The target is a bacterial protein containing a glycogen-binding domain of the kind found in AMP-activated protein kinase. Its site is a patch of loops and neighbouring strands, where polar and charged groups lie beside nonpolar side chains.

Target sequence: MVKSCFKFLTVILLFSSCAWRWVKERIPPPSQRPDGKVLFLLDAPSAKSVFAAGEFNGWEYQTSGHRSIELKKNKNDVWEAAAVIPSGRYTYKYVLDSYTWILDPHNPLTVDDGTGNINSLLIVK

Starting design, a helical minibinder of 69 residues: SDEEEMARLLRKLRSQQQFMQAHQQQVQQEAAKGMSEEQLEAAEEMAEELQEHLEEILEQIGEVAERMQ

The two are predicted to dock like this:
């Protein structure tokens, strides 16, 4: 009994250690750069297009949209955009390939709108 | 190197699988609310594109794995 519990704990610790050793770069949640712009980063290497859509831009996600925040892949194959967003509290999601909406997987902050619809939370100071 | 390329492809495969799952869940939720013919066609087109992309990733993995024998 005790030996079996010890084996399970050892396996869990080994997997956790291996996972940490293989993560070379962490993608942060949206953050404000020194120039005041909010930097969006998303690790989605299989996506063909990515937009950040939220209360800050009227949930717009079309290339022709004047307020659309389109991300572009940077040299590290990570989707990136920097946008001017006024101080405030905003809910948002990413739109992949102009159709599929996802929470920001790099942002632990979420908000339930009271109906079970969950969004990512951005606070701009 | 082939090892670095394999690592990138496996990350891409995981990302593709998560994307396909998110799409399927979204379509199921929208279908419960009723989908127009236009919405259904768009959802089917996206599913086909995601499947094709998955097959491309798997093909590339196979090619790299063969080189690494």
């Amino acid at each position: 009994m005790v030996k079996s519990c010890f084996k399970f704990l050892t396996v869990i610790l080994l997997f956790s250690s291996c996972a940490w050793r293989w993560v070379k770069e962490r993608i942060p949640p949206p953050s404000q750069r020194p120039d005041g712009k909010v930097l969006f980063l998303l690790d989605a290497p299989s996506a063909k297009s990515v937009f950040a859509a939220g209360e800050f831009n009227g949930w717009e996600y079309q290339t022709s949209g004047h307020r659309s925040i389109e991300l572009k892949k940077n040299k590290n194959d990570v989707w990136e955009a920097a946008a001017v967003i006024p101080s405030g509290r905003y809910t948002y999601k990413y739109v992949l390939d102009s159709y599929t909406w996802i929470l920001d997987p790099h942002n632990p902050l979420t908000v339930d709108d009271g109906t079970g619809n969950i969004n990512s939370l951005l606070i701009v100071k | 190197s082939d090892e670095e390329e394999m690592a990138r492809l496996l990350r891409k495969l995981r990302s593709q699988q998560q994307f396909m799952q998110a799409h399927q869940q979204q379509v199921q939720q929208e279908a419960a609310k009723g989908m127009s013919e236009e919405q259904l066609e768009a959802a089917e087109e996206m599913a086909e594109e995601l499947q094709e992309h998955l097959e491309e990733i798997l093909e590339q993995i196979g090619e790299v794995a063969e080189r690494m024998q």

All structures and binding changes here come from a computational assessment of predicted interfaces, and none is measured.

At the start, the binder's first helix offers Arg11 in a salt bridge with target Asp43, Gln16 in a hydrogen bond to target Ser46, and Phe19 against target Ala47, Leu96 and Thr100. Binder His23 and Gln26 both meet target Tyr99. From the second helix, Met46 rests on target Asp97 and His53 on target Ser46. Each step mutates the current lead, meaning the best design so far.

## Step 1: Positions 15 and 23

Would Ser15Tyr with His23Gln likely compromise the binder's hold on the target?

Yes, the hold is predicted to loosen. On the first helix, Ser15 has no lasting partner, while His23 lies against target Tyr99. The variant cannot be placed reliably, so its contacts are unknown. Either the added bulk at 15 or the lost ring at 23 could be responsible. The starting design remains the current lead.

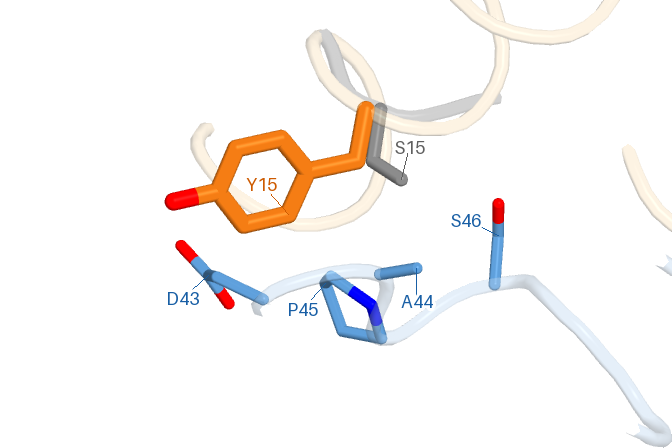
Ser15Tyr is overlaid on the earlier pose near target Asp43, Ala44, Pro45 and Ser46, with the old side chain gray, the new one orange and target residues blue. In every panel, a dashed line is a polar contact in that particular model; a bond that most other predictions lack is treated as absent in the text.

## Step 2: Position 23

Is His23Phe harmful or helpful?

Harmful, according to the prediction, and it is dropped. Phenylalanine keeps an aromatic ring where histidine meets target Tyr99, yet no dependable binding arrangement emerges. A ring alone seems insufficient, and histidine's smaller size or polar nitrogens may matter too.

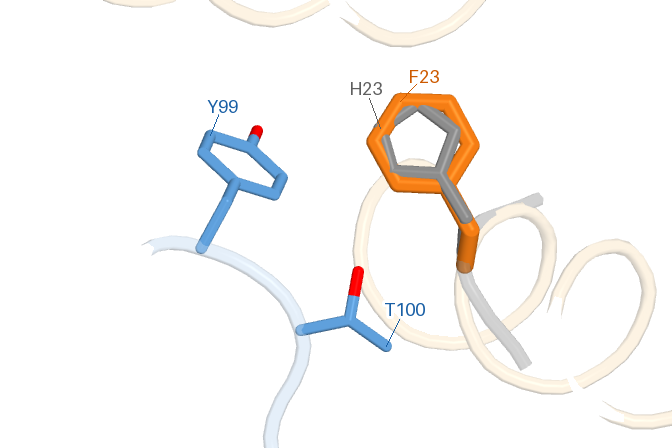
His23Phe is overlaid on the earlier pose beside target Tyr99 and Thr100.

## Step 3: Positions 15 and 19

Would Ser15Gln with Phe19Asn disrupt binding to the target?

Yes, modelled binding suffers, and neither mutation is kept. Binder Phe19 covers target Ala47, Leu96 and Thr100, a largely nonpolar patch that a small amide probably suits poorly. The variant's placement is uncertain, however, and the longer side chain at 15 may share the blame.

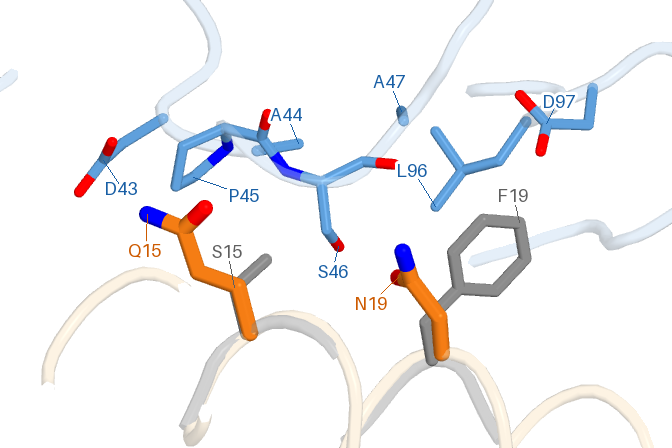
Phe19Asn and Ser15Gln are overlaid on the earlier pose near target Asp43 through Ala47, Leu96 and Asp97.

## Step 4: Position 47

Does the Ala47Gly variant retain, exceed or fall short of the binding of the current lead?

It is predicted to roughly retain it. The binder's own Ala47, on the second helix, makes no persistent contact with the target, and neither does glycine. Glycine tends to destabilize helices, but no clear cost shows here. With no clear gain either, alanine stays.

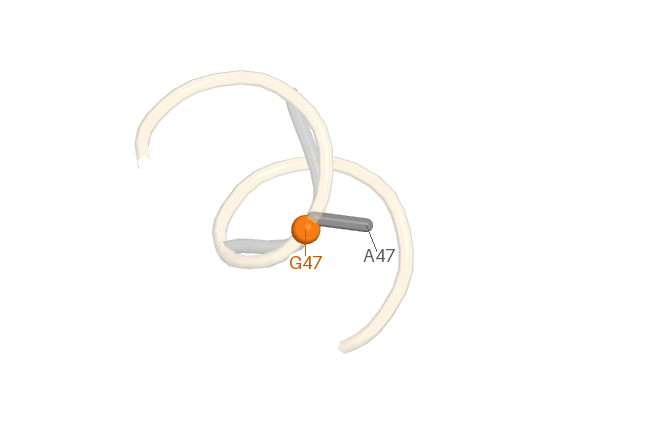
Ala47Gly is shown with the old binder laid onto the new pose and no target residue near enough to draw.

## Step 5: Position 19

What is your best estimate: does Phe19Gln strengthen, weaken or preserve binding?

It weakens binding, by the computed estimate. Glutamine puts a flexible, polar side chain where the ring met target Ala47, Leu96 and Thr100, and the variant finds no convincing position. Because this mutation comes alone, it points more directly to the value of that nonpolar packing. Phe19 is retained.

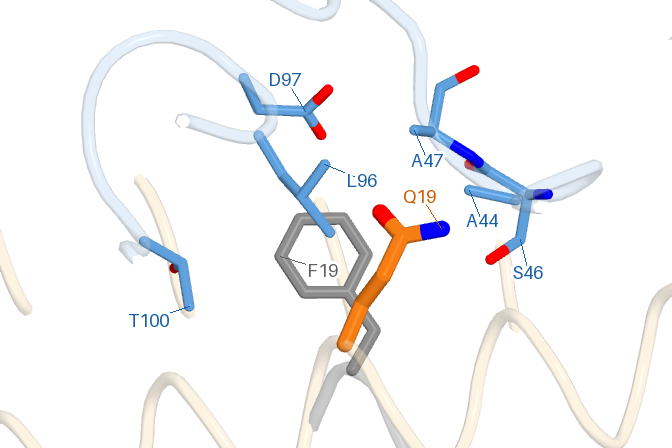
Phe19Gln is overlaid on the earlier pose near target Ala47, Leu96 and Thr100.

## Step 6: Position 16

Would Gln16Leu likely compromise the binder's hold on the target?

Yes, a weaker hold is expected, and the current lead stands. Gln16, on the first helix, hydrogen-bonds to target Ser46, which a leucine side chain cannot do. That bond may matter in this particular design, though the modelled complex is too uncertain to confirm it.

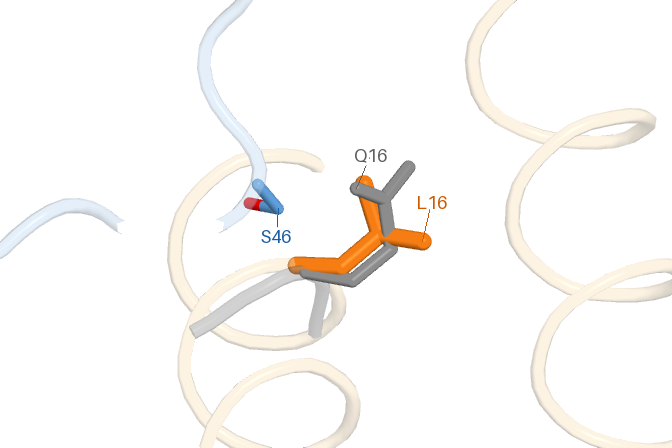
Gln16Leu is overlaid on the earlier pose beside target Ser46.

## Step 7: Positions 11 and 22

Is Arg11Gln with Ala22Tyr harmful or helpful?

Harmful, the prediction suggests, so both are discarded. Neutral glutamine cannot reproduce the salt bridge from binder Arg11 to target Asp43. Farther along the first helix, Ala22 only grazes target Thr100 and Ile102, and tyrosine might crowd them. No trustworthy pose results, and the two effects cannot be separated.

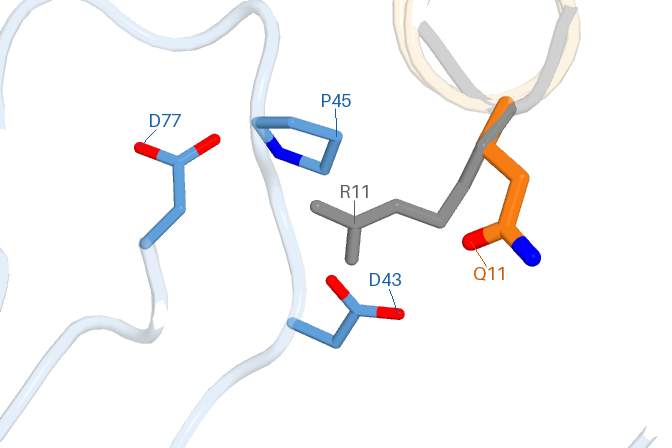
Arg11Gln is overlaid on the earlier pose near target Asp43, Pro45 and Asp77.

## Step 8: Position 19

Would Phe19Met disrupt binding to the target?

Yes, predicted binding declines, and phenylalanine stays. Methionine is nonpolar and fairly large, but the variant has no well-defined seat on the target. The patch around target Leu96 may favor a flat, rigid ring in this pose, so that hydrophobicity alone is not enough.

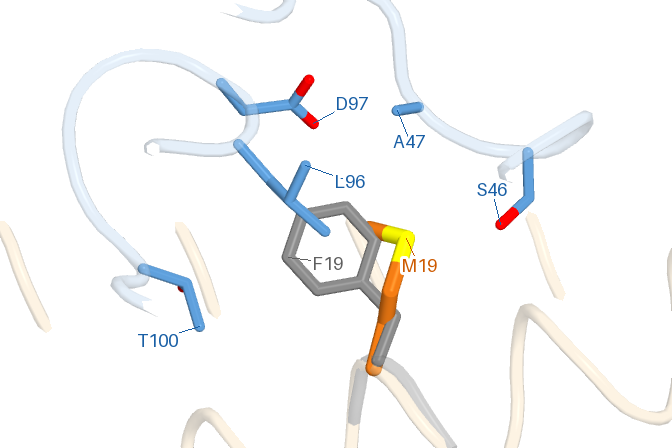
Phe19Met is overlaid on the earlier pose near target Ala47, Leu96 and Thr100.

## Step 9: Positions 12 and 23

Does the variant with Lys12Phe and His23Arg retain, exceed or fall short of the binding of the current lead?

It falls short in the prediction and is set aside. Binder Lys12 just brushes target Pro45, while His23 leans on target Tyr99. One mutation trades a charge for a ring, and the other trades a ring for a long, charged chain. The new contacts are unresolved, so neither can be singled out.

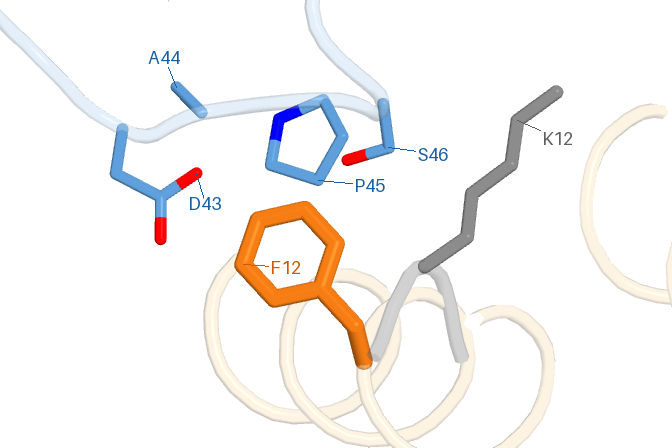
Lys12Phe is overlaid on the earlier pose near target Asp43, Ala44, Pro45 and Ser46.

## Step 10: Positions 16 and 19

Can you estimate whether Gln16Ile with Phe19Ile strengthens, weakens or preserves binding?

It roughly preserves binding, by the computed estimate, though the binder shifts. Ile16 gives up the hydrogen bond to target Ser46 and skims target Pro45. Ile19 replaces the ring's packing with glancing contacts to target Leu42, Asp43, Ala44, Leu96, Ile102 and Pro105.

Elsewhere, binder Arg11 gains a hydrogen bond to the backbone of target Asn76, and binder Ser15 gains one to target Asp43. These may offset the losses, which include the bond from binder Gln26 to the backbone of target Tyr99. Binder Arg14 also nears the like charge of target Arg26. The current lead is unchanged.

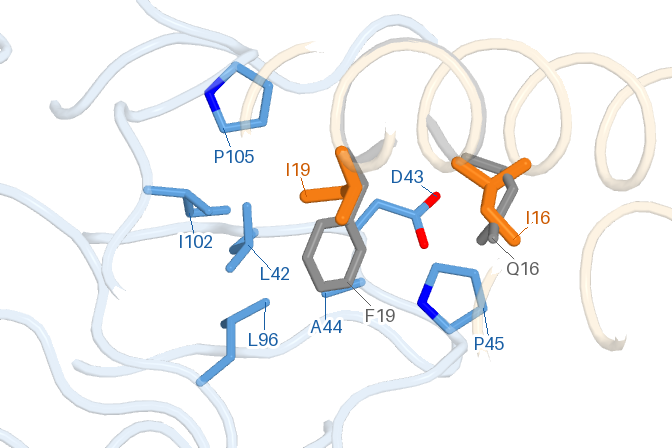
Phe19Ile and Gln16Ile are shown near target Leu42 through Pro45, Leu96, Ile102 and Pro105, with the old binder laid onto the new pose.

## Step 11: Positions 23 and 46

Would His23Phe with Met46Gln likely compromise the binder's hold on the target?

Yes, the modelled hold slackens, and the pair is rejected. It alters both helices, where His23 meets target Tyr99 and Met46 meets target Asp97, and leaves the binder's placement in doubt. His23Phe is already unfavorable alone, so this says little about Met46Gln.

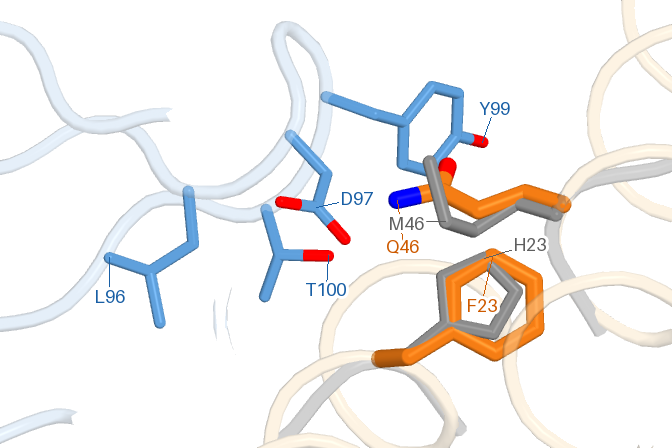
Met46Gln and His23Phe are overlaid on the earlier pose near target Leu96, Asp97, Tyr99 and Thr100.

## Step 12: Position 19

Is Phe19Ala harmful or helpful?

Harmful, as modelled, and it is not carried forward. Alanine removes the whole ring that rests on target Ala47, Leu96 and Thr100. No reliable complex is predicted, plausibly because a methyl group is too small to cover that surface.

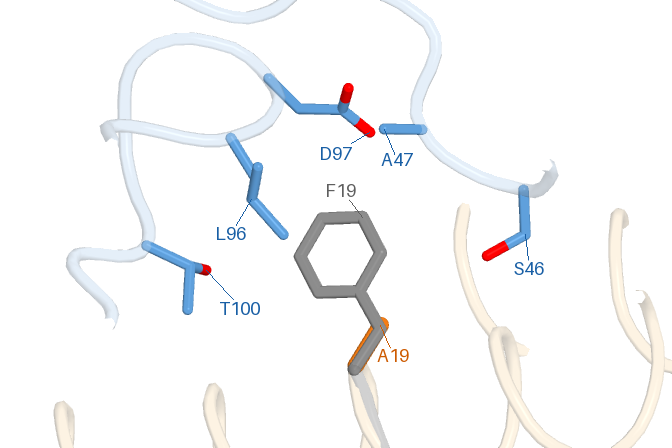
Phe19Ala is overlaid on the earlier pose near target Ala47, Leu96 and Thr100.

## Step 13: Position 12

Would Lys12Phe by itself disrupt binding to the target?

Yes, binding is predicted to weaken, so lysine stays. Binder Lys12 has only a faint contact with target Pro45, and the variant's contacts cannot be assigned with confidence. The contacts do not explain this result, but it warns that a lightly engaged position is not necessarily free to change.

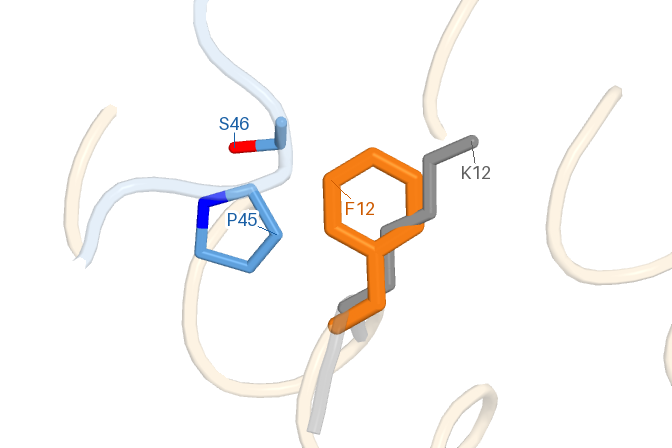
Lys12Phe is overlaid on the earlier pose beside target Pro45 and Ser46.

## Step 14: Position 53

Does the His53Arg variant retain, exceed or fall short of the binding of the current lead?

It exceeds it by a large predicted margin and becomes the current lead. His53, on the second helix, lies against target Ser46 and hydrogen-bonds to its backbone. Arginine keeps that bond, adds a salt bridge to target Asp97 and rests alongside target Lys48. Its reach and charge probably suit Asp97 well enough to outweigh repulsion from the lysine.

The pose also shifts, which may contribute. Binder Arg11 gains a hydrogen bond to the backbone of target Asp77, while target Tyr99 gains packing from binder Met46 and a hydrogen bond with the backbone of binder Ala43.

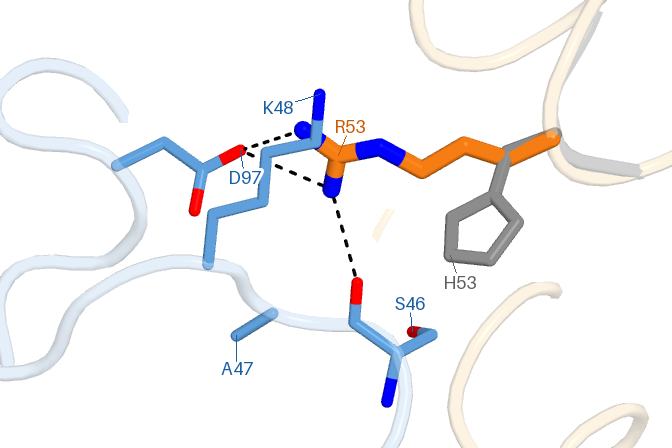
His53Arg is shown near target Ser46, Ala47, Lys48 and Asp97, with the old binder laid onto the new pose.

## Step 15: Position 46

What is your best estimate: does Met46Gln strengthen, weaken or preserve binding?

It weakens binding, by the computed estimate. Like methionine, glutamine sits against target Tyr99, and it even adds a hydrogen bond to target Asp97. But the binder moves, and its Ala43 backbone loses the bond to Tyr99. The new polar contact may not repay the cost of stripping water from an amide, and methionine may suit the aromatic neighbour better. The current lead keeps Met46.

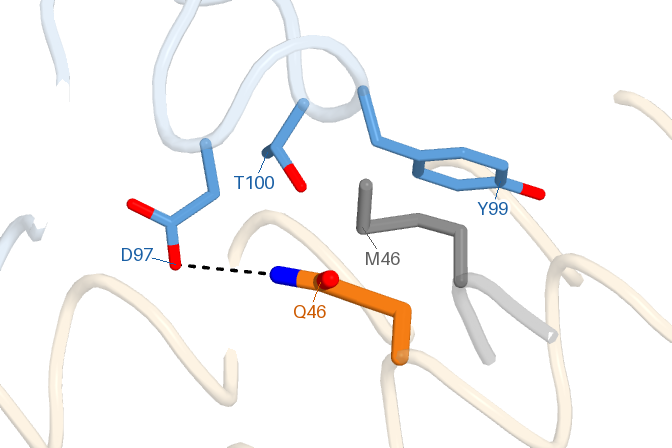
Met46Gln is shown beside target Asp97, Tyr99 and Thr100.

## Step 16: Positions 4 and 16

Would Glu4Met with Gln16Leu likely compromise the binder's hold on the target?

Unlikely; the hold is predicted to tighten, and both mutations join the current lead. Position 4, early in the first helix, has no stable target contact before or after. Gln16 both hydrogen-bonds to and rests against target Ser46. Leu16 keeps the packing and bonds to the serine through its backbone. The pose shifts, and binder Ala43 loses its backbone bond to target Tyr99, so that bond appears dispensable.

Gln16Leu alone is unfavorable in step 6. Arg53 may now anchor the binder well enough to accommodate leucine, but Glu4Met could also contribute, and neither new mutation can take sole credit.

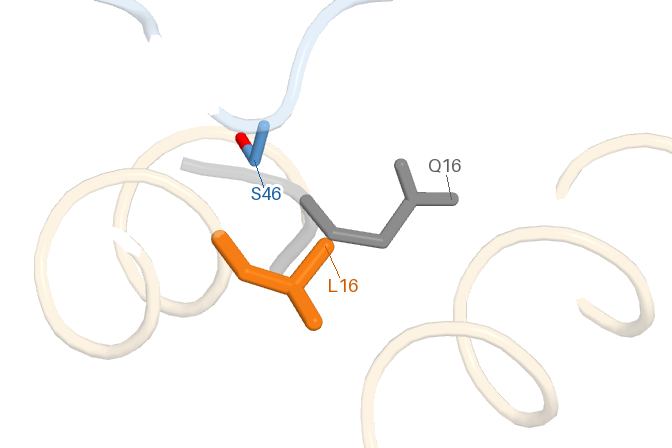
Gln16Leu is shown beside target Ser46.

## What the target wants

The best design carries Glu4Met, Gln16Leu and His53Arg. It is predicted to bind far better than the start, and its interface is modelled with confidence.

Final sequence: SDEMEMARLLRKLRSLQQFMQAHQQQVQQEAAKGMSEEQLEAAEEMAEELQERLEEILEQIGEVAERMQ

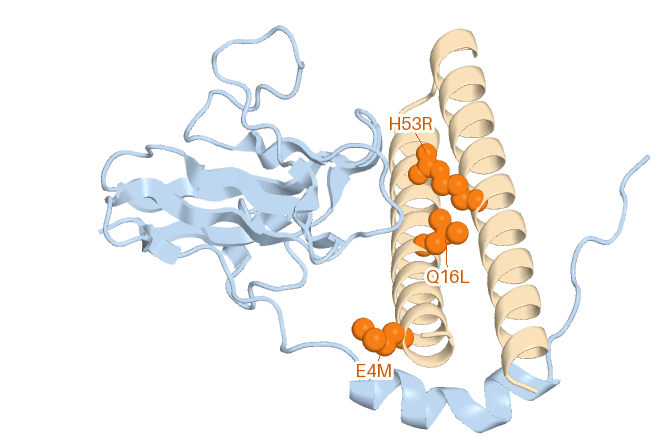
The whole final complex is shown with the target pale blue, the binder pale orange and the side chains that differ from the start as orange spheres.

The predictions favor a nonpolar centre flanked by charged anchors. Binder Phe19 supplies the centre, against target Ala47, Leu96, Asp97 and Thr100. Arginines at binder positions 11 and 53 pair with target Asp43 and Asp97 respectively, with Arg53 bringing the clearest predicted gain, while binder Glu49 pairs with target Lys48.

Around target Tyr99, the favored binder residues are histidine at 23, which also hydrogen-bonds to target Thr100, and methionine at 46. Binder Ala42 adds packing there, and Gln26 bonds to the backbone of target Tyr99 and Trp101. Binder Lys12, Ser15 and Leu16 fit against the target loop around Ser46, although leucine is favored only in the company of Arg53 and Met4.

The predictions argue against alanine, methionine or polar amides at binder position 19, where isoleucine only breaks even alongside Gln16Ile in a shifted pose. They also discourage phenylalanine at 12 or 23, and glutamine at 46 despite its added hydrogen bond.